# Minibinder variants against an acyl-CoA dehydrogenase/oxidase domain protein

The target is an acyl-CoA dehydrogenase/oxidase C-terminal domain-containing protein from Pseudomonadota.

Target sequence: MKEYDLGFDDFHIDEAALLGGQPGAGFKQLMQTFESARIQTAARAVGVAQSALDLAFKYALDRQQFGKPIFSFERISGKIVMMAAEILAARQLTYFAARRKEMNARCDLEAGMAKLLAARVAWAAADNGLQIHGGNGFALEYPISRVLCDARILNIFEGAAEIQADIIARRLVPTK

Starting binder sequence: SREREAFDAMVTIVTTLMGLYEDGVISEEEYDAAVAVLSTLNFDERVELAAIGDGRAMLKRFEEIARQR

In silico complex, binder last:
Amino acid sequence: MKEYDLGFDDFHIDEAALLGGQPGAGFKQLMQTFESARIQTAARAVGVAQSALDLAFKYALDRQQFGKPIFSFERISGKIVMMAAEILAARQLTYFAARRKEMNARCDLEAGMAKLLAARVAWAAADNGLQIHGGNGFALEYPISRVLCDARILNIFEGAAEIQADIIARRLVPTK
Amino acid sequence: SREREAFDAMVTIVTTLMGLYEDGVISEEEYDAAVAVLSTLNFDERVELAAIGDGRAMLKRFEEIARQR
């Protein structure tokens, strides 16, 4: 479903509304363009990153130290702000690549970049989310460690990332 | 690594061009033309363009480099 895109918009990563469209035929076409493995992987990575942010933000608002929520400490709030900014960038590039695919425009550069960026952002967000949880990040009642495992799987193929970089580099060399 | 720096620079350039297009500063045709020129940029050109903080300034420098092709 529209299950993991409750980030900063009710019509989350799965909704064409962020791109100015209405749900419906345009949304179905966007979902069909996600059949490209690179765009689909990028969208999944954005979802994992968003899960890490949501968990970390909730924890930071709930957890108290020195009589106040830990979100009040600049070290914590700074991590959360950076996670949000990086996730936004990866999400926007992923949606743009999907829209270009839907329009039948050339998008191999954008799709490859979206996949590599979103996977990197997912790992960084999960790692920062774990750090925000501190020792509780390893406790079973806190799902952040599972999100970190999900993010690691997205990045387990360093060779795959290098292959995507090679595809981008080939795009960057004139054909003649 | 140098490859990672080149990728990061390309992400910055592409997201800047995307923003200019979505804000109506450049047309779809201008976006596509700029992306086509990206294939001709060497490492130093990518780093230079990515370091420019202003989208209009980056576009101007981009166009200067493109004229030299």

Every structure and outcome here comes from a prediction model, and none has been measured experimentally.

## 1. Positions 10, 39 and 46

Changing the binder's methionine 10 to phenylalanine, serine 39 to isoleucine and arginine 46 to methionine gives a far poorer predicted binder than the starting design, which remains the incumbent. Originally Met10 rests against target Leu109, Ser39 grazes target Val173 and Pro174, and Arg46 has no consistent partner. The model cannot place the variant reliably, so no single mutation can be blamed.

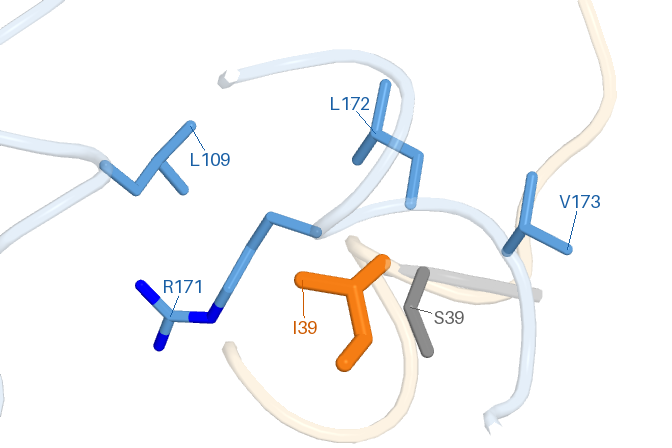
Serine 39 to isoleucine, overlaid on the incumbent's pose, with the old side chain gray, the new one orange and target Leu109, Arg171, Leu172 and Val173 blue. Here and below, any dashes link polar atoms that lie close in one sampled model; a bond that most other predictions lack is treated as absent in the text.

## 2. Positions 11, 18 and 39

With valine 11 to tryptophan, methionine 18 to tyrosine and serine 39 to valine, the design comes out far behind in the prediction. The incumbent's Val11 lies against target Met113, and its Met18 against target Phe96. Bulky rings may not fit these sites, though the variant's placement is too uncertain to confirm that.

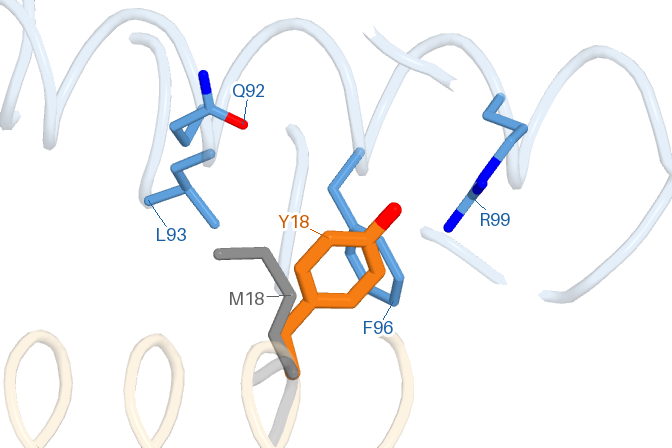
Methionine 18 to tyrosine, overlaid on the incumbent's pose beside target Gln92, Leu93, Phe96 and Arg99.

## 3. Positions 18, 22 and 32

Methionine 18 to serine, glutamate 22 to methionine and aspartate 32 to tyrosine together make a much poorer predicted binder. The incumbent's Glu22 and Asp32 form salt bridges with target Arg99 and Arg100, respectively. Removing both charges, along with the hydrophobic side chain against target Phe96, plausibly explains why no dependable complex emerges.

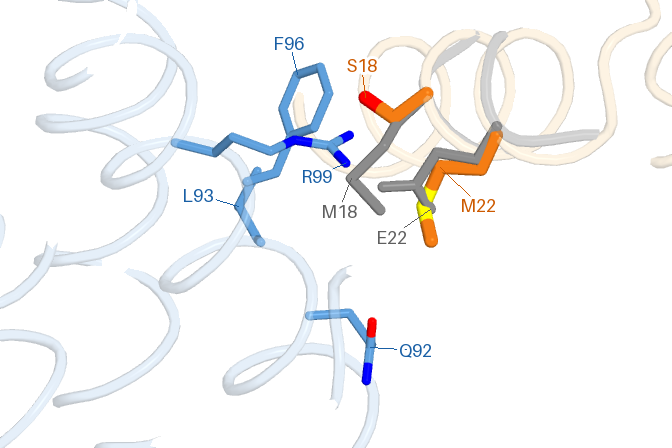
Glutamate 22 to methionine and methionine 18 to serine, superimposed on the incumbent near target Phe96 and Arg99.

## 4. Positions 22 and 46

Mutating glutamate 22 to glycine and arginine 46 to phenylalanine puts the design far behind in the prediction, with its docking unresolved. Glycine cannot pair with target Arg99 and tends to destabilize helices. Since binder Arg46 has no regular contact to lose, position 22 is the likelier cause, but it is not tested alone.

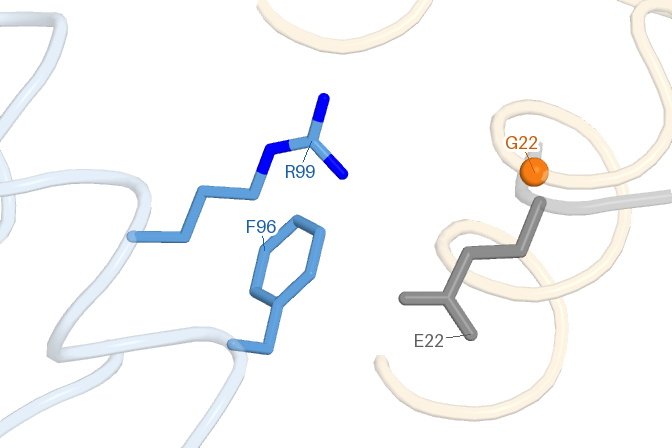
Glutamate 22 to glycine, with target Phe96 and Arg99.

## 5. Positions 8, 11 and 35

This design combines aspartate 8 to glutamine, valine 11 to isoleucine and valine 35 to asparagine, and is a far poorer predicted binder. In the incumbent, Asp8 forms a salt bridge with target Arg120, Val11 meets target Met113, and Val35 brushes target Leu109 and Glu110. The lost charge is one possible cause, but there is no trustworthy new geometry to check.

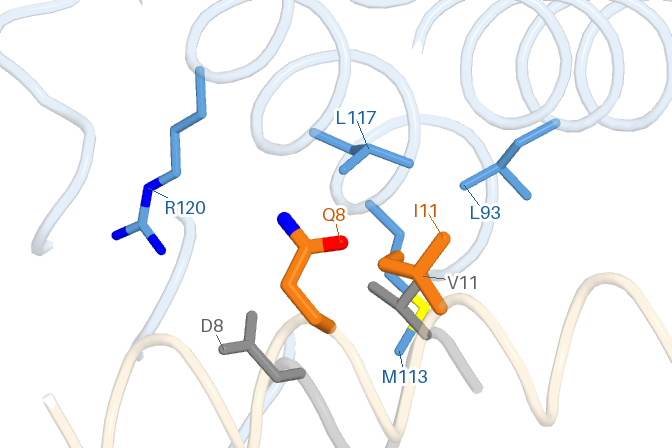
Valine 11 to isoleucine and aspartate 8 to glutamine, near target Met113, Leu117 and Arg120.

## 6. Positions 18 and 38

Methionine 18 to valine with leucine 38 to methionine comes out behind in the prediction, though less severely than the preceding designs. Its position on the target is uncertain. Short, branched valine may fail to reach target Phe96 as Met18 does, while binder Leu38 has only a glancing contact with target Leu109 to lose.

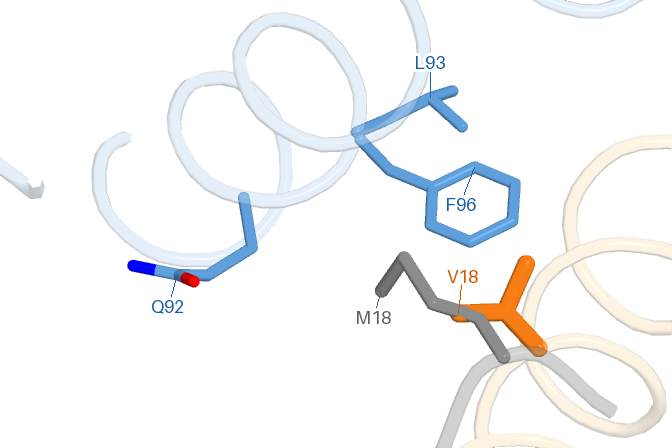
Methionine 18 to valine, facing target Gln92, Leu93 and Phe96.

## 7. Position 39

Serine 39 to glutamine alone yields a better predicted binder, which becomes the incumbent. Ser39 only skims target Val173 and Pro174, and Gln39 holds no persistent contact, so the contacts do not explain the gain. Glutamine's greater preference for helices may help the binder's second helix.

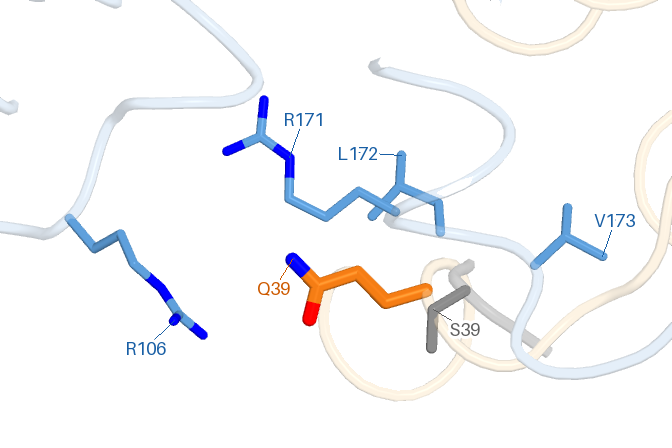
Serine 39 to glutamine, with target Arg106, Arg171, Leu172 and Val173.

## 8. Threonine at position 10

Changing methionine 10 to threonine leaves the design behind the new incumbent in the prediction. Met10 spans target Leu109 and Met113, whereas the shorter threonine reaches only Met113. Elsewhere, binder Gln39 settles against target Arg171 and binder Arg46 hydrogen-bonds to that residue's backbone, apparently without making up for the lost hydrophobic contact.

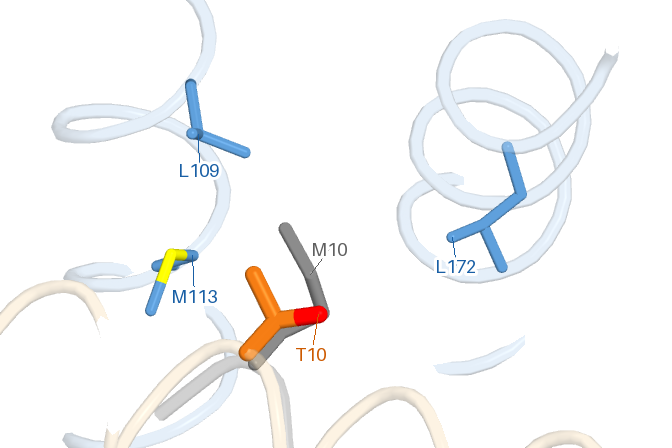
Methionine 10 to threonine, beside target Leu109, Met113 and Leu172.

## 9. Lysine at position 10

Methionine 10 to lysine gives a poorer predicted binder. Like threonine, lysine keeps target Met113 and loses target Leu109. Length alone therefore seems insufficient, and the two results suggest that this site prefers a side chain that is both long and nonpolar.

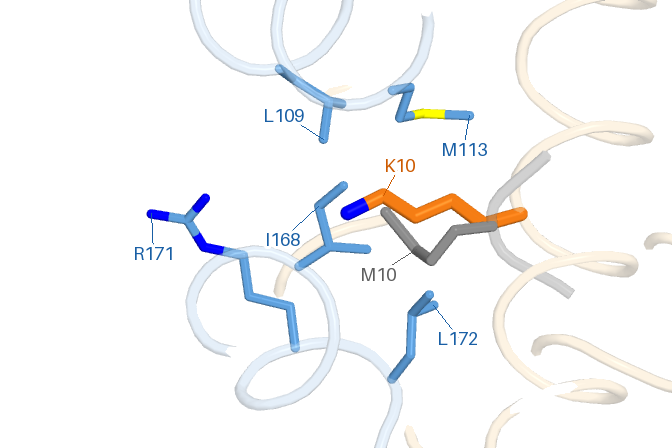
Methionine 10 to lysine, among target Leu109, Met113, Ile168, Arg171 and Leu172.

## 10. Positions 31 and 42

Pairing tyrosine 31 to glutamate with asparagine 42 to lysine sends the design far behind in the prediction, without a credible docking arrangement. Binder Tyr31 lies against target Phe96 and Arg100 and hydrogen-bonds to target Glu110, while Asn42, in a binder loop, has no stable partner. Glutamate removes the ring and would bring a negative charge near Glu110, making it the stronger suspect.

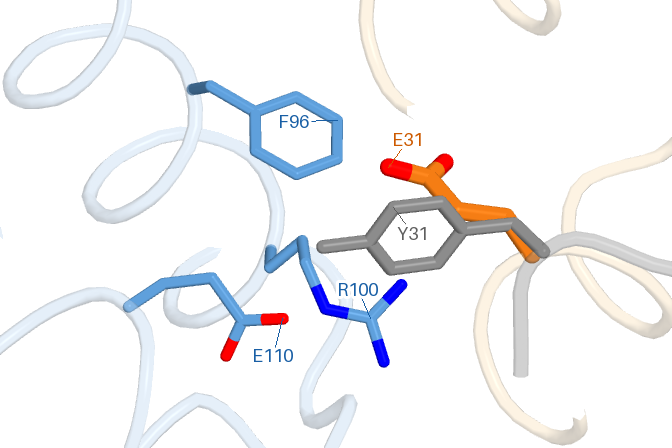
Tyrosine 31 to glutamate, overlaid on the incumbent's pose with target Phe96, Arg100 and Glu110.

## 11. Positions 15 and 21

With threonine 15 to leucine and tyrosine 21 to phenylalanine, the design comes out ahead in the prediction, and both mutations are carried forward. Leu15 lightly touches target Ala89 and Leu93, whereas Thr15 has no lasting contact. Phe21 keeps the aromatic contact with target Phe96 without the hydroxyl. A less polar first helix probably suits this hydrophobic patch, but the credit cannot be divided.

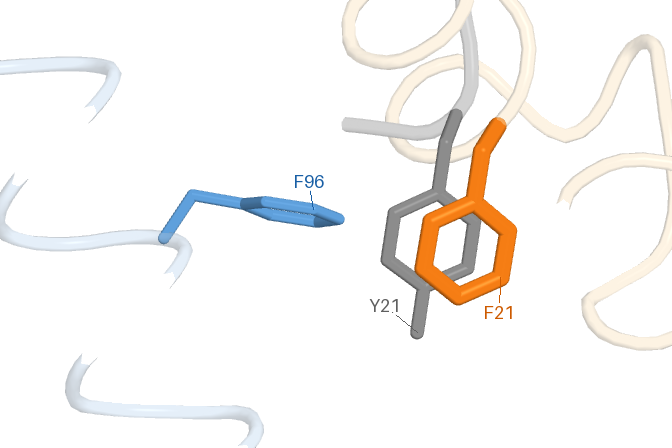
Tyrosine 21 to phenylalanine, next to target Phe96.

## 12. Positions 4, 8 and 28

Arginine 4 to alanine, aspartate 8 to glutamate and glutamate 28 to aspartate produce a much poorer predicted binder. Asp28 preserves the salt bridge to target Arg100, but neither Ala4 nor Glu8 engages target Arg120. Alanine removes a like charge there, yet also gives up Arg4's packing, and glutamate fails to reproduce Asp8's salt bridge. Binder Met18 also loses target Leu93. Releasing Arg120 is a plausible cause, and matching charge evidently does not guarantee matching contacts.

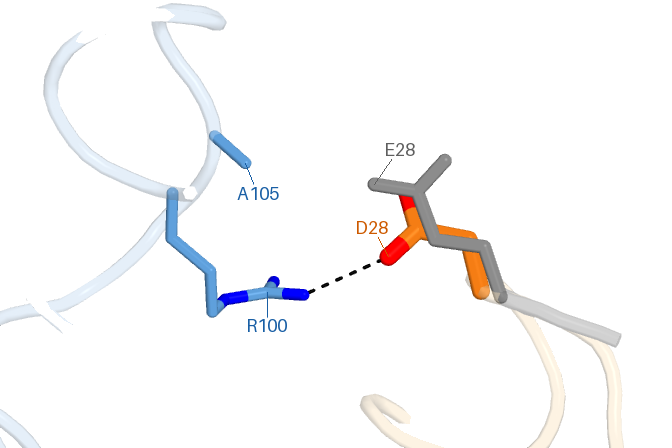
Glutamate 28 to aspartate, with target Arg100 and Ala105.

## 13. Position 18

On its own, methionine 18 to aspartate comes out far behind in the prediction. The incumbent's Met18 nestles among target Gln92, Leu93 and Phe96, while the variant finds no reliable placement. Burying a short, charged side chain on this largely nonpolar surface probably costs hydration with little in return.

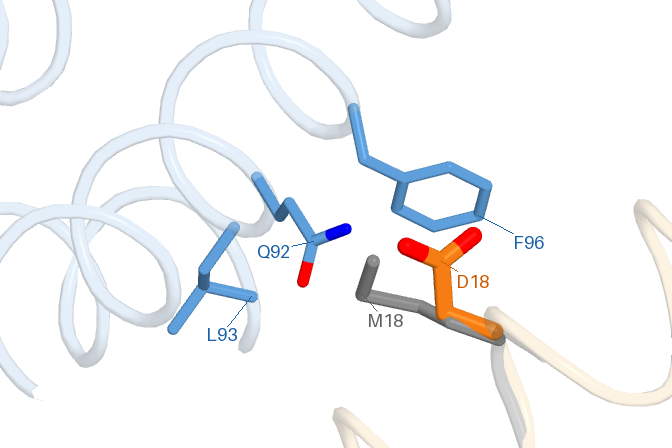
Methionine 18 to aspartate, superimposed on the incumbent near target Gln92, Leu93 and Phe96.

## 14. Positions 8, 11 and 31

The combination of aspartate 8 to tryptophan, valine 11 to threonine and tyrosine 31 to glutamate is a far poorer predicted binder. It removes the acid paired with target Arg120, adds polarity beside target Met113, and takes the ring away from target Phe96 and Arg100. The modelled complex is too uncertain to separate these effects, although both designs containing Glu31 drop sharply.

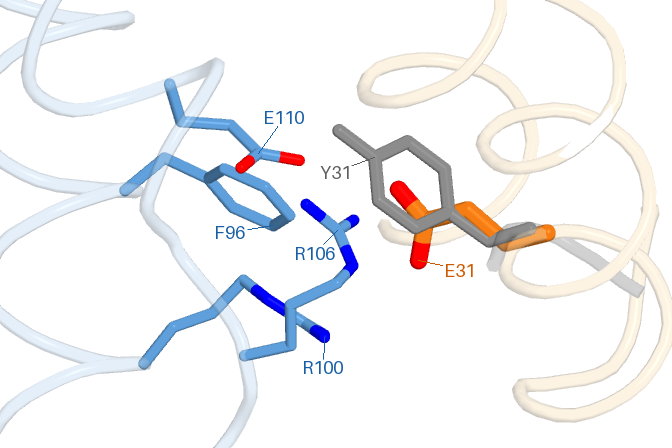
Tyrosine 31 to glutamate, overlaid on the incumbent's pose with target Phe96, Arg100, Arg106 and Glu110.

## 15. Positions 10 and 46

Methionine 10 to lysine plus arginine 46 to leucine falls far behind in the prediction. Lys10 loses target Leu109 and only grazes target Met113, and a salt bridge between binder Asp32 and target Arg106 disappears. Neither side chain at position 46 holds the target. The drop exceeds that for lysine alone, but the incumbent has also changed, so Leu46 need not be responsible.

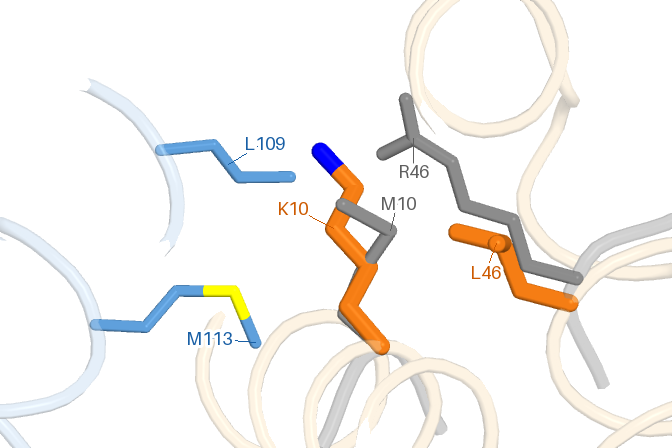
Methionine 10 to lysine and arginine 46 to leucine, with target Leu109 and Met113.

## 16. Positions 14, 36 and 39

Valine 14 to leucine, alanine 36 to aspartate and glutamine 39 to arginine give a better predicted binder, and all three are kept. Where Val14 meets only target Met113, Leu14 also reaches target Leu93 and Glu110. Asp36 replaces an unengaged alanine and forms a salt bridge with target Arg106, while binder Asp32 trades its own bridge to that arginine for a backbone hydrogen bond.

Arg39 pairs with target Asp108 and presses on target Leu109, which Gln39 merely brushes, although it sits near the like charge of Arg106. Binder Glu22 and Val35 also gain packing against target Phe96 and Leu109, respectively. Fuller packing and new charge pairs may both contribute, as no mutation is isolated.

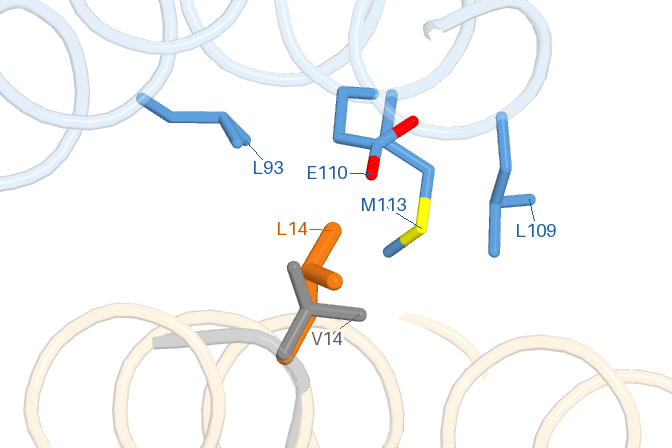
Valine 14 to leucine, among target Leu93, Leu109, Glu110 and Met113.

## What the predictions favor

Design 16 is the best overall and comes out far ahead of the start in the prediction, with a confidently modelled interface. It differs from the start by Leu14, Leu15, Phe21, Asp36 and Arg39.

Final binder sequence: SREREAFDAMVTILLTLMGLFEDGVISEEEYDAAVDVLRTLNFDERVELAAIGDGRAMLKRFEEIARQR

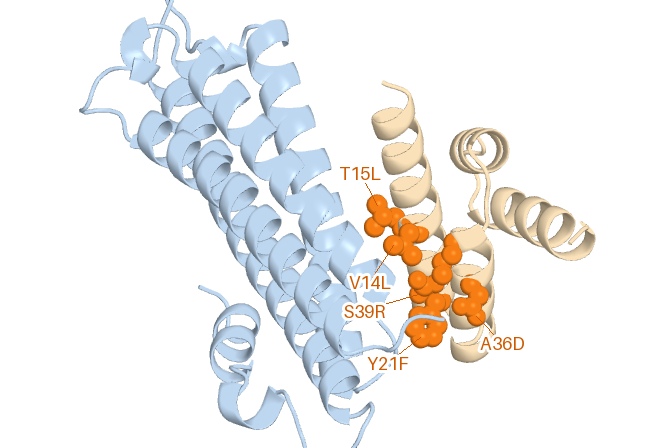
The final complex, with the target pale blue, the binder pale orange and side chains that differ from the start as orange spheres.

The predictions favor a hydrophobic face on the binder's first helix. Phe7, Met10, Val11 and Leu14 gather around target Met113, while Leu15, Met18 and Phe21 cover the patch formed by target Leu93 and Phe96. Single mutations support long, nonpolar side chains at positions 10 and 18. On the second helix, Tyr31 supplies a ring for target Phe96 and a hydrogen bond to target Glu110, and Val35 and Arg39 cover target Leu109.

Around this core, the favored design sets binder acids against target arginines: Asp8 with Arg120, Glu22 with Arg99, Glu28 and Asp32 with Arg100, and Asp36 with Arg106. Binder Arg39 adds the reverse pairing with target Asp108.

The predictions most directly disfavor threonine or lysine at position 10 and aspartate at 18. Designs that neutralize the acids at 8, 22 or 32, lengthen Asp8, replace Tyr31 with an acid or put aromatic rings at 10, 11 or 18 also fall behind, though those cautions rest on combined mutations.